A tyrosine on a β-strand, close to a proline-rich loop, marks the binding site on this target, a 2'-5' RNA ligase family protein from Ottowia sp. The binder is a nanobody, numbered sequentially along its chain rather than by an antibody scheme. All structures are computed, and the effect of each substitution is inferred from those predictions, not measured.

Target: MPLPLPAPGLRRLFVCLLPHEPARHAIARLRSEWHWPAHRWWTESERLHVTVADPLYYADAELARLREGLRQLRFGPFTLRLQRAHVGGSHLVLQATPSPAFKALQAEVADLARRAHAPFWHRPGAHVTLSRDALGVAPPRLPQAIDWPVSEVCLVWLQLTPEVGRRHYEVLATCGASEALVAPAQLSFGFQ

Starting nanobody, the first lead: QVQLQESGGGLVQAGGSLRLSCAGSGRTSSLILMAWFRQAPGKEREFVSSIELRVGYKVYRDSVKGRFTIARDNAANAVYLQMNSLKPEDTAVYYCAAVERETDVWYWGQGTQVTVSS

Backbone model:
């Protein structure tokens, strides 16, 4: 098998949400309480994330425009609620309840990519991958929802580290939420 | 494992055209990008054009925009590069490359020579 070589002039980038420390800790506690096969790997705590725009390859000019556009992105803070564990193929994920704020953020990032003349692609819905080594494992029960507050969006360079055979993430730009903006909320019934 | 085979290279006069083809075989269903690179003698390999296989997004090196077109053959696991208005500075060995989704492994073809005479 030929060794991978970096492609000059192209970088694999994605846009994501990183967990704050309480969410990271809650996930770690959850995984320590599950009956998990001893030799199956967990996603490293430092790599936990929710994808906003799926990884694609970008040329240097597109990267520069995306980086500048991300710094100008405007959005209000919101919270994802991770409520269900699911195993699909080899991936164990926690799925968030539907979030109008997350959908709006994905639309803003799509519009940013369009203005940057850069590609954009995403899965619908928000989730975090807890393991990529879950083939045949029944999804554990999630005893209570985990809140994941979102106050920052990151542009990340995804690198494969050949020596250890794992992905390395380098944050190239961040955009903080504006406290003055109000993110779309899930519709609820009652005193509105 | 993916194997890539280029074809279509050759000698052409300046202003002329060539069409390069790249056929993939093996485990091609997990590829996310196919690309063309080129390398002239004494120079580093440089990016020419790419196509994202899921979204169809195409990228071109500035010096070839408007002259080269990358496209995917819908009926085959193949990508081609239509090269028009060729210039002597386009002379190089052209390589097809592809990237696998899960491993980020790059696969490379053996290259095809393009020579543009003045």

## Variant 1: position 54

Does the nanobody's Arg54 to Phe variant show enhanced predicted affinity over the starting design? No, diminished. Arg54, in CDR2, lies against the target's Trp121. With Phe, no reliable pose emerges. Arginine's flat, charged tip may suit the tryptophan better than a neutral ring does.

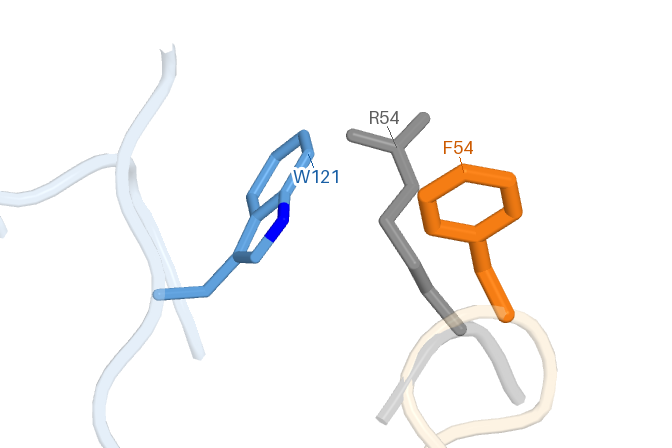
Arg54 to Phe beside Trp121, with the old side chain gray, the new one orange and the target blue. In every panel, a dashed line is a polar contact in that particular model; the discussion ignores those that don't recur across predictions.

## Variant 2: position 54

Does Arg54 to Lys retain, exceed or fall short of the current lead's predicted binding? It falls short. Lysine keeps the charge, yet its placement against the target's Trp121 cannot be established. Since both a ring and a charge fall short separately, arginine's combination of the two qualities, flatness and charge, may be what counts.

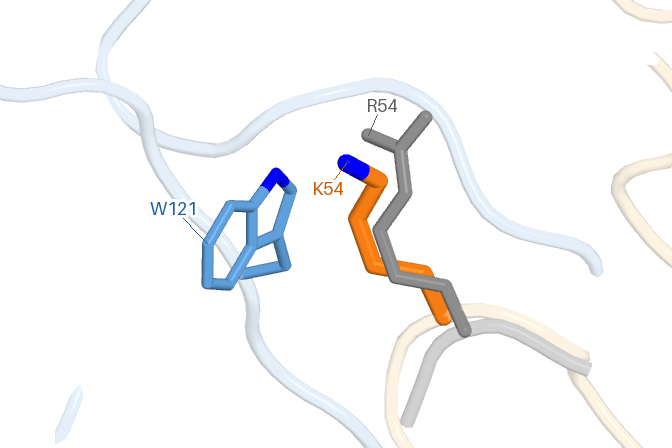
Arg54 to Lys beside the target's Trp121.

## Variant 3: positions 33, 102 and 107

Is this binder improved by Leu33 to Ser, Glu102 to Arg and Tyr107 to His? It appears not; predicted binding worsens. In the lead, Leu33 of CDR1 touches the target's Tyr57. In CDR3, Glu102's backbone hydrogen-bonds to the target's Arg167, while Tyr107 has no steady contact. The variant's pose is uncertain. Lost hydrophobic surface or added positive charge could be responsible.

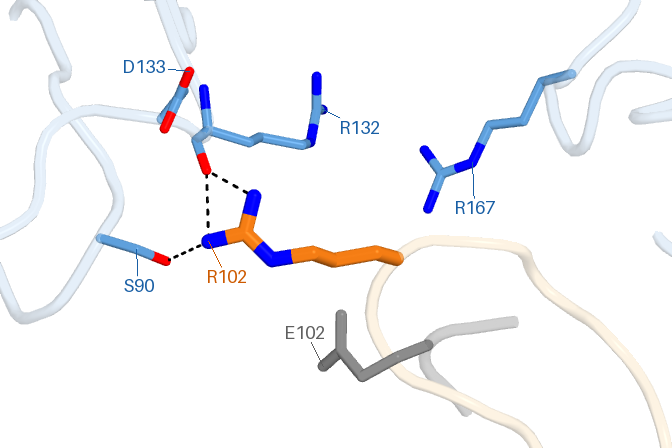
Glu102 to Arg, with the target's Ser90, Arg132, Asp133 and Arg167.

## Variant 4: position 33

Is Leu33 to Val bad news for binding? Yes, predicted binding suffers. Leu33 rests on the target's Tyr57, and the shorter valine yields no dependable complex. Shortening seems unhelpful in this background, though the contacts cannot say why.

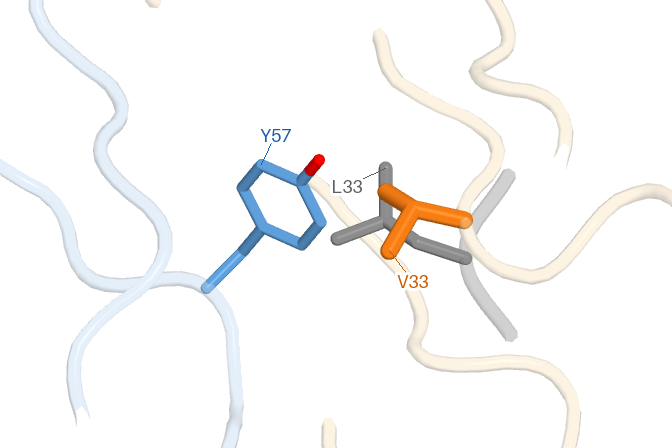
Leu33 to Val beside the target's Tyr57.

## Variant 5: positions 32, 57 and 101

Do Ile32 to Trp, Tyr57 to Phe and Arg101 to Tyr enhance predicted affinity? No, it is diminished. Ile32, in CDR1, touches the target's Tyr57. The nanobody's own Tyr57, in CDR2, hydrogen-bonds to the target's Glu62 and His117 backbone, and Arg101's backbone, in CDR3, bonds to the target's Arg12. The variant cannot be placed with confidence, and no single substitution can be blamed.

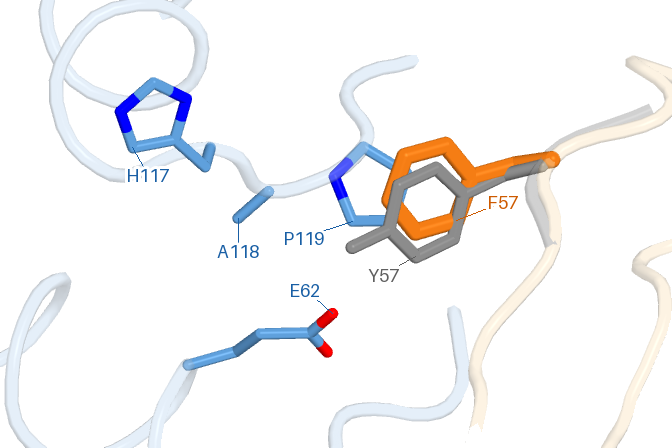
The nanobody's Tyr57 to Phe, overlaid on the earlier pose, with the target's Glu62, His117, Ala118 and Pro119.

## Variant 6: positions 33, 101 and 104

How does a variant with Leu33 to Tyr, Arg101 to Tyr and Asp104 to Trp compare with the current lead? Its modelled binding falls short. Asp104, in CDR3, forms salt bridges with the target's Arg12 and Arg167, which tryptophan cannot do. That may explain the poorly defined complex, as may the new rings at 33 and 101, positions that contact the target's Tyr57 and Arg12 respectively in the lead.

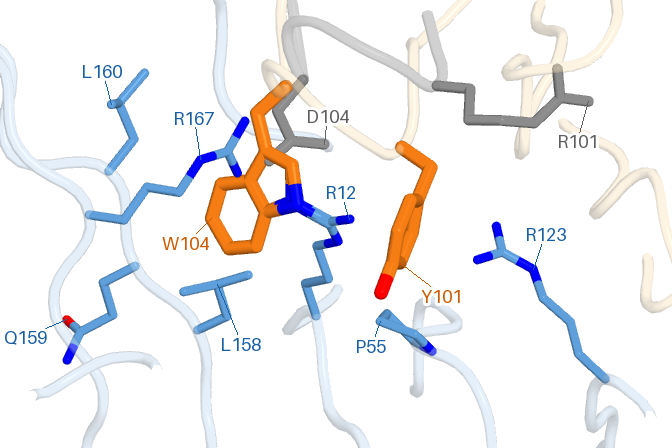
Asp104 to Trp and Arg101 to Tyr, with target residues including Arg12, Leu160 and Arg167.

## Variant 7: positions 33, 52 and 57

Is this binder improved by Leu33 to Val, Glu52 to Asp and Tyr57 to Phe? It appears so; predicted binding rises, and this variant becomes the current lead.

Val33 still meets the target's Tyr57. In CDR2, Glu52 packs against the target's Leu56 and hydrogen-bonds to its Tyr57 backbone, whereas Asp52 only grazes Leu56. Phe57 gives up tyrosine's hydrogen bonds but stays against the target's Glu62, Ala118 and Pro119. In CDR3, Trp106 gains the target's Leu10, and Asp104 loses its packing against Arg12.

These contacts do not readily explain the gain. Val33 alone is unfavorable, so its effect may depend on the accompanying substitutions.

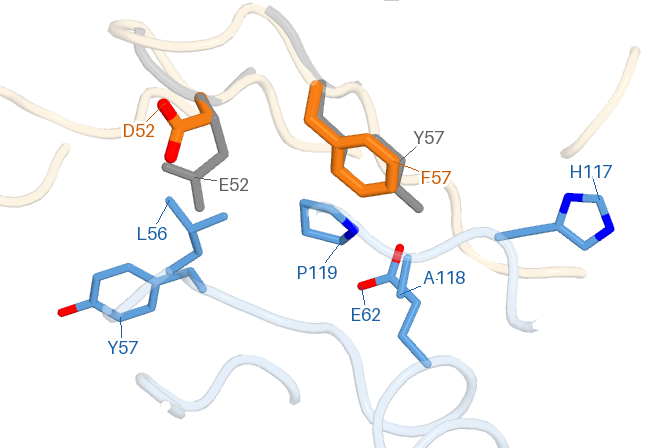
The nanobody's Tyr57 to Phe and Glu52 to Asp, with target residues including Leu56, Tyr57, Glu62 and Pro119.

## Variant 8: position 55

Does Val55 to Leu spell trouble for binding? No, predicted binding rises, and Leu55 is carried forward. Both side chains at this CDR2 position touch the target's Trp121. The nanobody's Phe57 now meets the target's Leu56 and leaves Glu62 and Ala118. The longer leucine may let CDR2 settle more snugly on this hydrophobic patch.

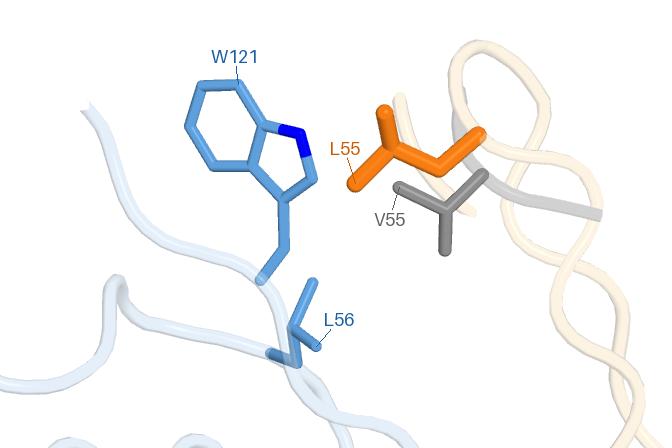
Val55 to Leu with the target's Leu56 and Trp121.

## Variant 9: positions 32, 55 and 106

Do Ile32 to Leu, Leu55 to Phe and Trp106 to Ile give enhanced predicted affinity? No, it is greatly diminished. In the lead, Ile32 touches the target's Tyr57, Leu55 its Trp121, and Trp106 spans its Ala7, Leu10 and Tyr57. No trustworthy pose remains. Losing the broad tryptophan ring is a plausible cause, but is not isolated here.

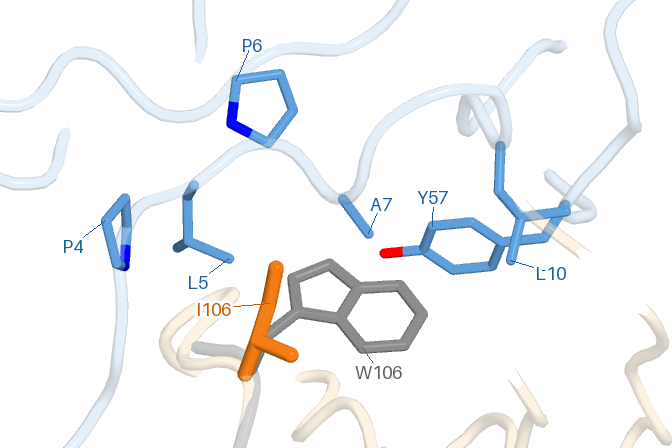
Trp106 to Ile, overlaid on the earlier pose, with target residues including Ala7, Leu10 and Tyr57.

## Variant 10: positions 99, 105 and 106

Does a variant with Val99 to His, Val105 to Phe and Trp106 to Ile match the current lead's predicted binding? It falls far short. Of these CDR3 residues, Val99 and Trp106 both press on the target's Tyr57, while Val105 has no lasting contact. The variant's position is unresolved, perhaps because it disturbs the hydrophobic cover over that tyrosine.

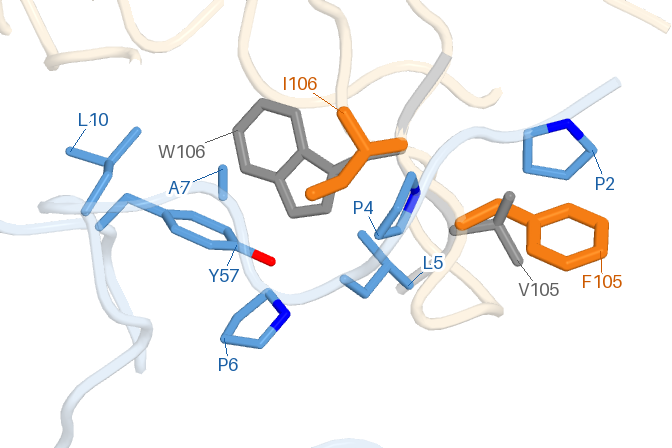
Trp106 to Ile and Val105 to Phe, overlaid on the earlier pose, with target residues including Pro4, Ala7, Leu10 and Tyr57.

## Variant 11: position 59

Is this binder improved by Val59 to Leu? It appears so, by a large predicted margin, making this the current lead. Val59, in CDR2, touches the target's Glu62; leucine also reaches its Tyr58, Ala59 and Pro119. The nanobody's Arg54 regains contact with the target's Trp121, and Leu55 adds Leu56. Leucine probably fills space that valine leaves open.

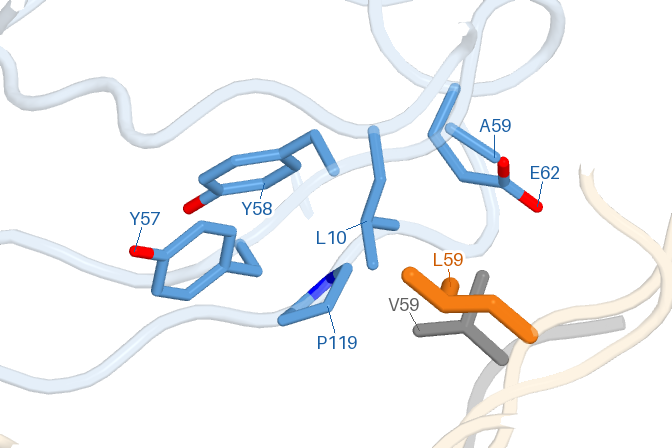
Val59 to Leu, with target residues including Tyr58, Ala59, Glu62 and Pro119.

## Variant 12: positions 59, 104 and 105

Are Leu59 to Ile, Asp104 to Gly and Val105 to Arg bad news? Yes, predicted binding suffers badly, with no credible pose. Isoleucine branches near the backbone, like valine, and may fit less well between the target's Tyr58 and Pro119. Glycine cannot form Asp104's salt bridges to the target's Arg12 and Arg167, and Arg105 adds positive charge next door. Any of these could contribute.

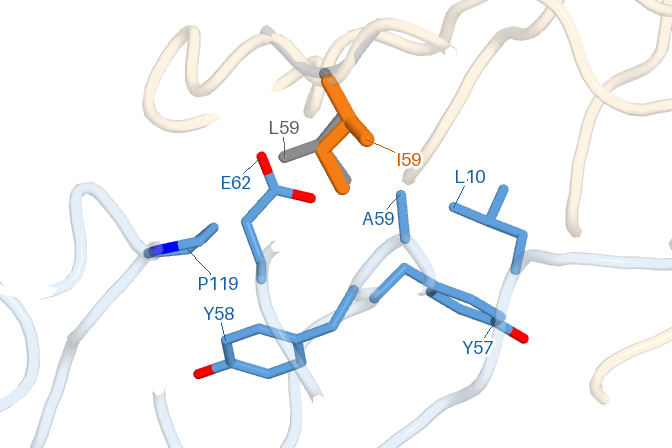
Leu59 to Ile, overlaid on the earlier pose, with target residues including Tyr58, Ala59, Glu62 and Pro119.

## Variant 13: position 101

Does the Arg101 to Lys variant show enhanced predicted affinity? No, comparable, so Arg101 stays. Either side chain merely brushes the target's Arg12 and Arg167, which probably explains the tolerance. Elsewhere, Asp104 gains the target's Leu160, while the nanobody's Phe47 and Arg54 lose Gly9 and Trp121 respectively.

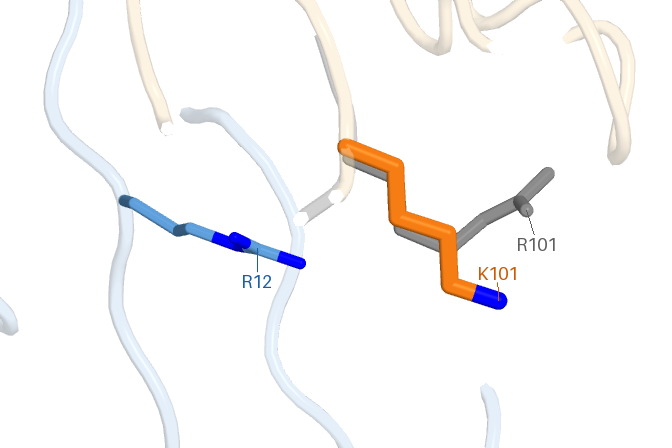
Arg101 to Lys near the target's Arg12.

## Variant 14: position 106

Does Trp106 to Tyr retain, exceed or fall short of the current lead's computed binding? It falls far short. Tryptophan bridges the target's Ala7, Leu10 and Tyr57, whereas tyrosine gives no settled arrangement. A smaller aromatic ring apparently cannot do the same job.

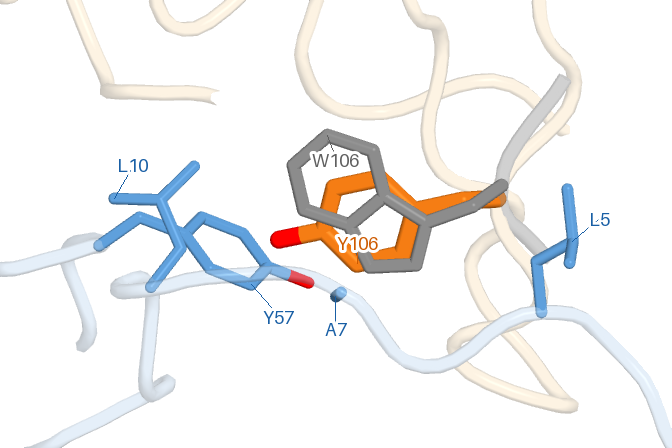
Trp106 to Tyr with the target's Leu5, Ala7, Leu10 and Tyr57.

## Variant 15: position 106

Is this binder improved by Trp106 to Met? It appears not; predicted binding worsens sharply, and the pose is again unreliable. Methionine is hydrophobic but narrow, so the target's Ala7, Leu10 and Tyr57 seem to need tryptophan's broad face.

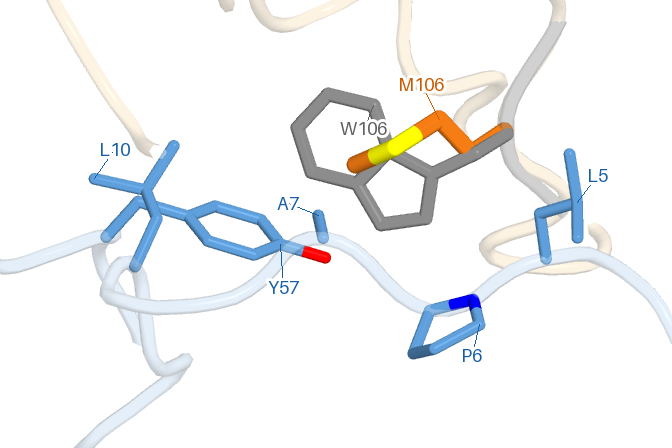
Trp106 to Met, overlaid on the earlier pose, with target residues including Ala7, Leu10 and Tyr57.

## What the target wants

The best design is variant 11, which carries Leu33 to Val, Glu52 to Asp, Val55 to Leu, Tyr57 to Phe and Val59 to Leu. Its interface is modelled with confidence, and its predicted binding is far better than the starting design's.

Final nanobody: QVQLQESGGGLVQAGGSLRLSCAGSGRTSSLIVMAWFRQAPGKEREFVSSIDLRLGFKLYRDSVKGRFTIARDNAANAVYLQMNSLKPEDTAVYYCAAVERETDVWYWGQGTQVTVSS

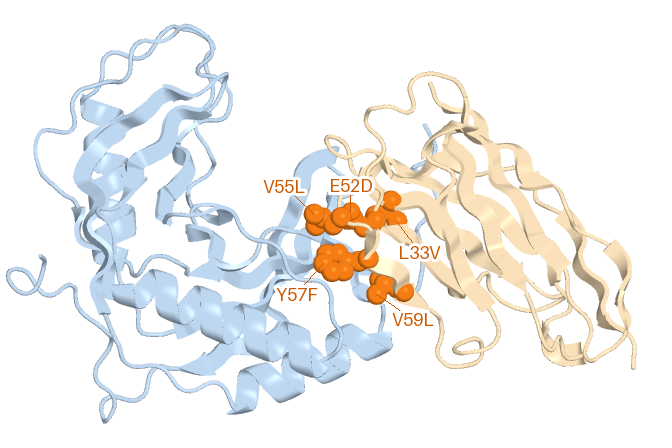
The final complex, with the target pale blue, the nanobody pale orange and the substituted side chains as orange spheres.

The predictions favor hydrophobic cover for the target's Tyr57, supplied by the nanobody's Ile32, Val33, Val99 and especially Trp106. Framework residues Phe37, Phe47 and Trp108 extend that cover along the target's proline-rich loop.

In CDR2, they favor leucine at 59 to reach the target's Tyr58, Ala59 and Pro119, and leucine at 55 and arginine at 54 against its Trp121. Val33, Asp52 and Phe57 are supported only as a set. In CDR3, an acidic residue at 104 complements the target's Arg12 and Arg167, although it is never tested alone, and position 101 accepts arginine or lysine.

The predictions argue against shrinking Trp106, replacing Arg54 with Phe or Lys, and introducing Val33 by itself into the starting design.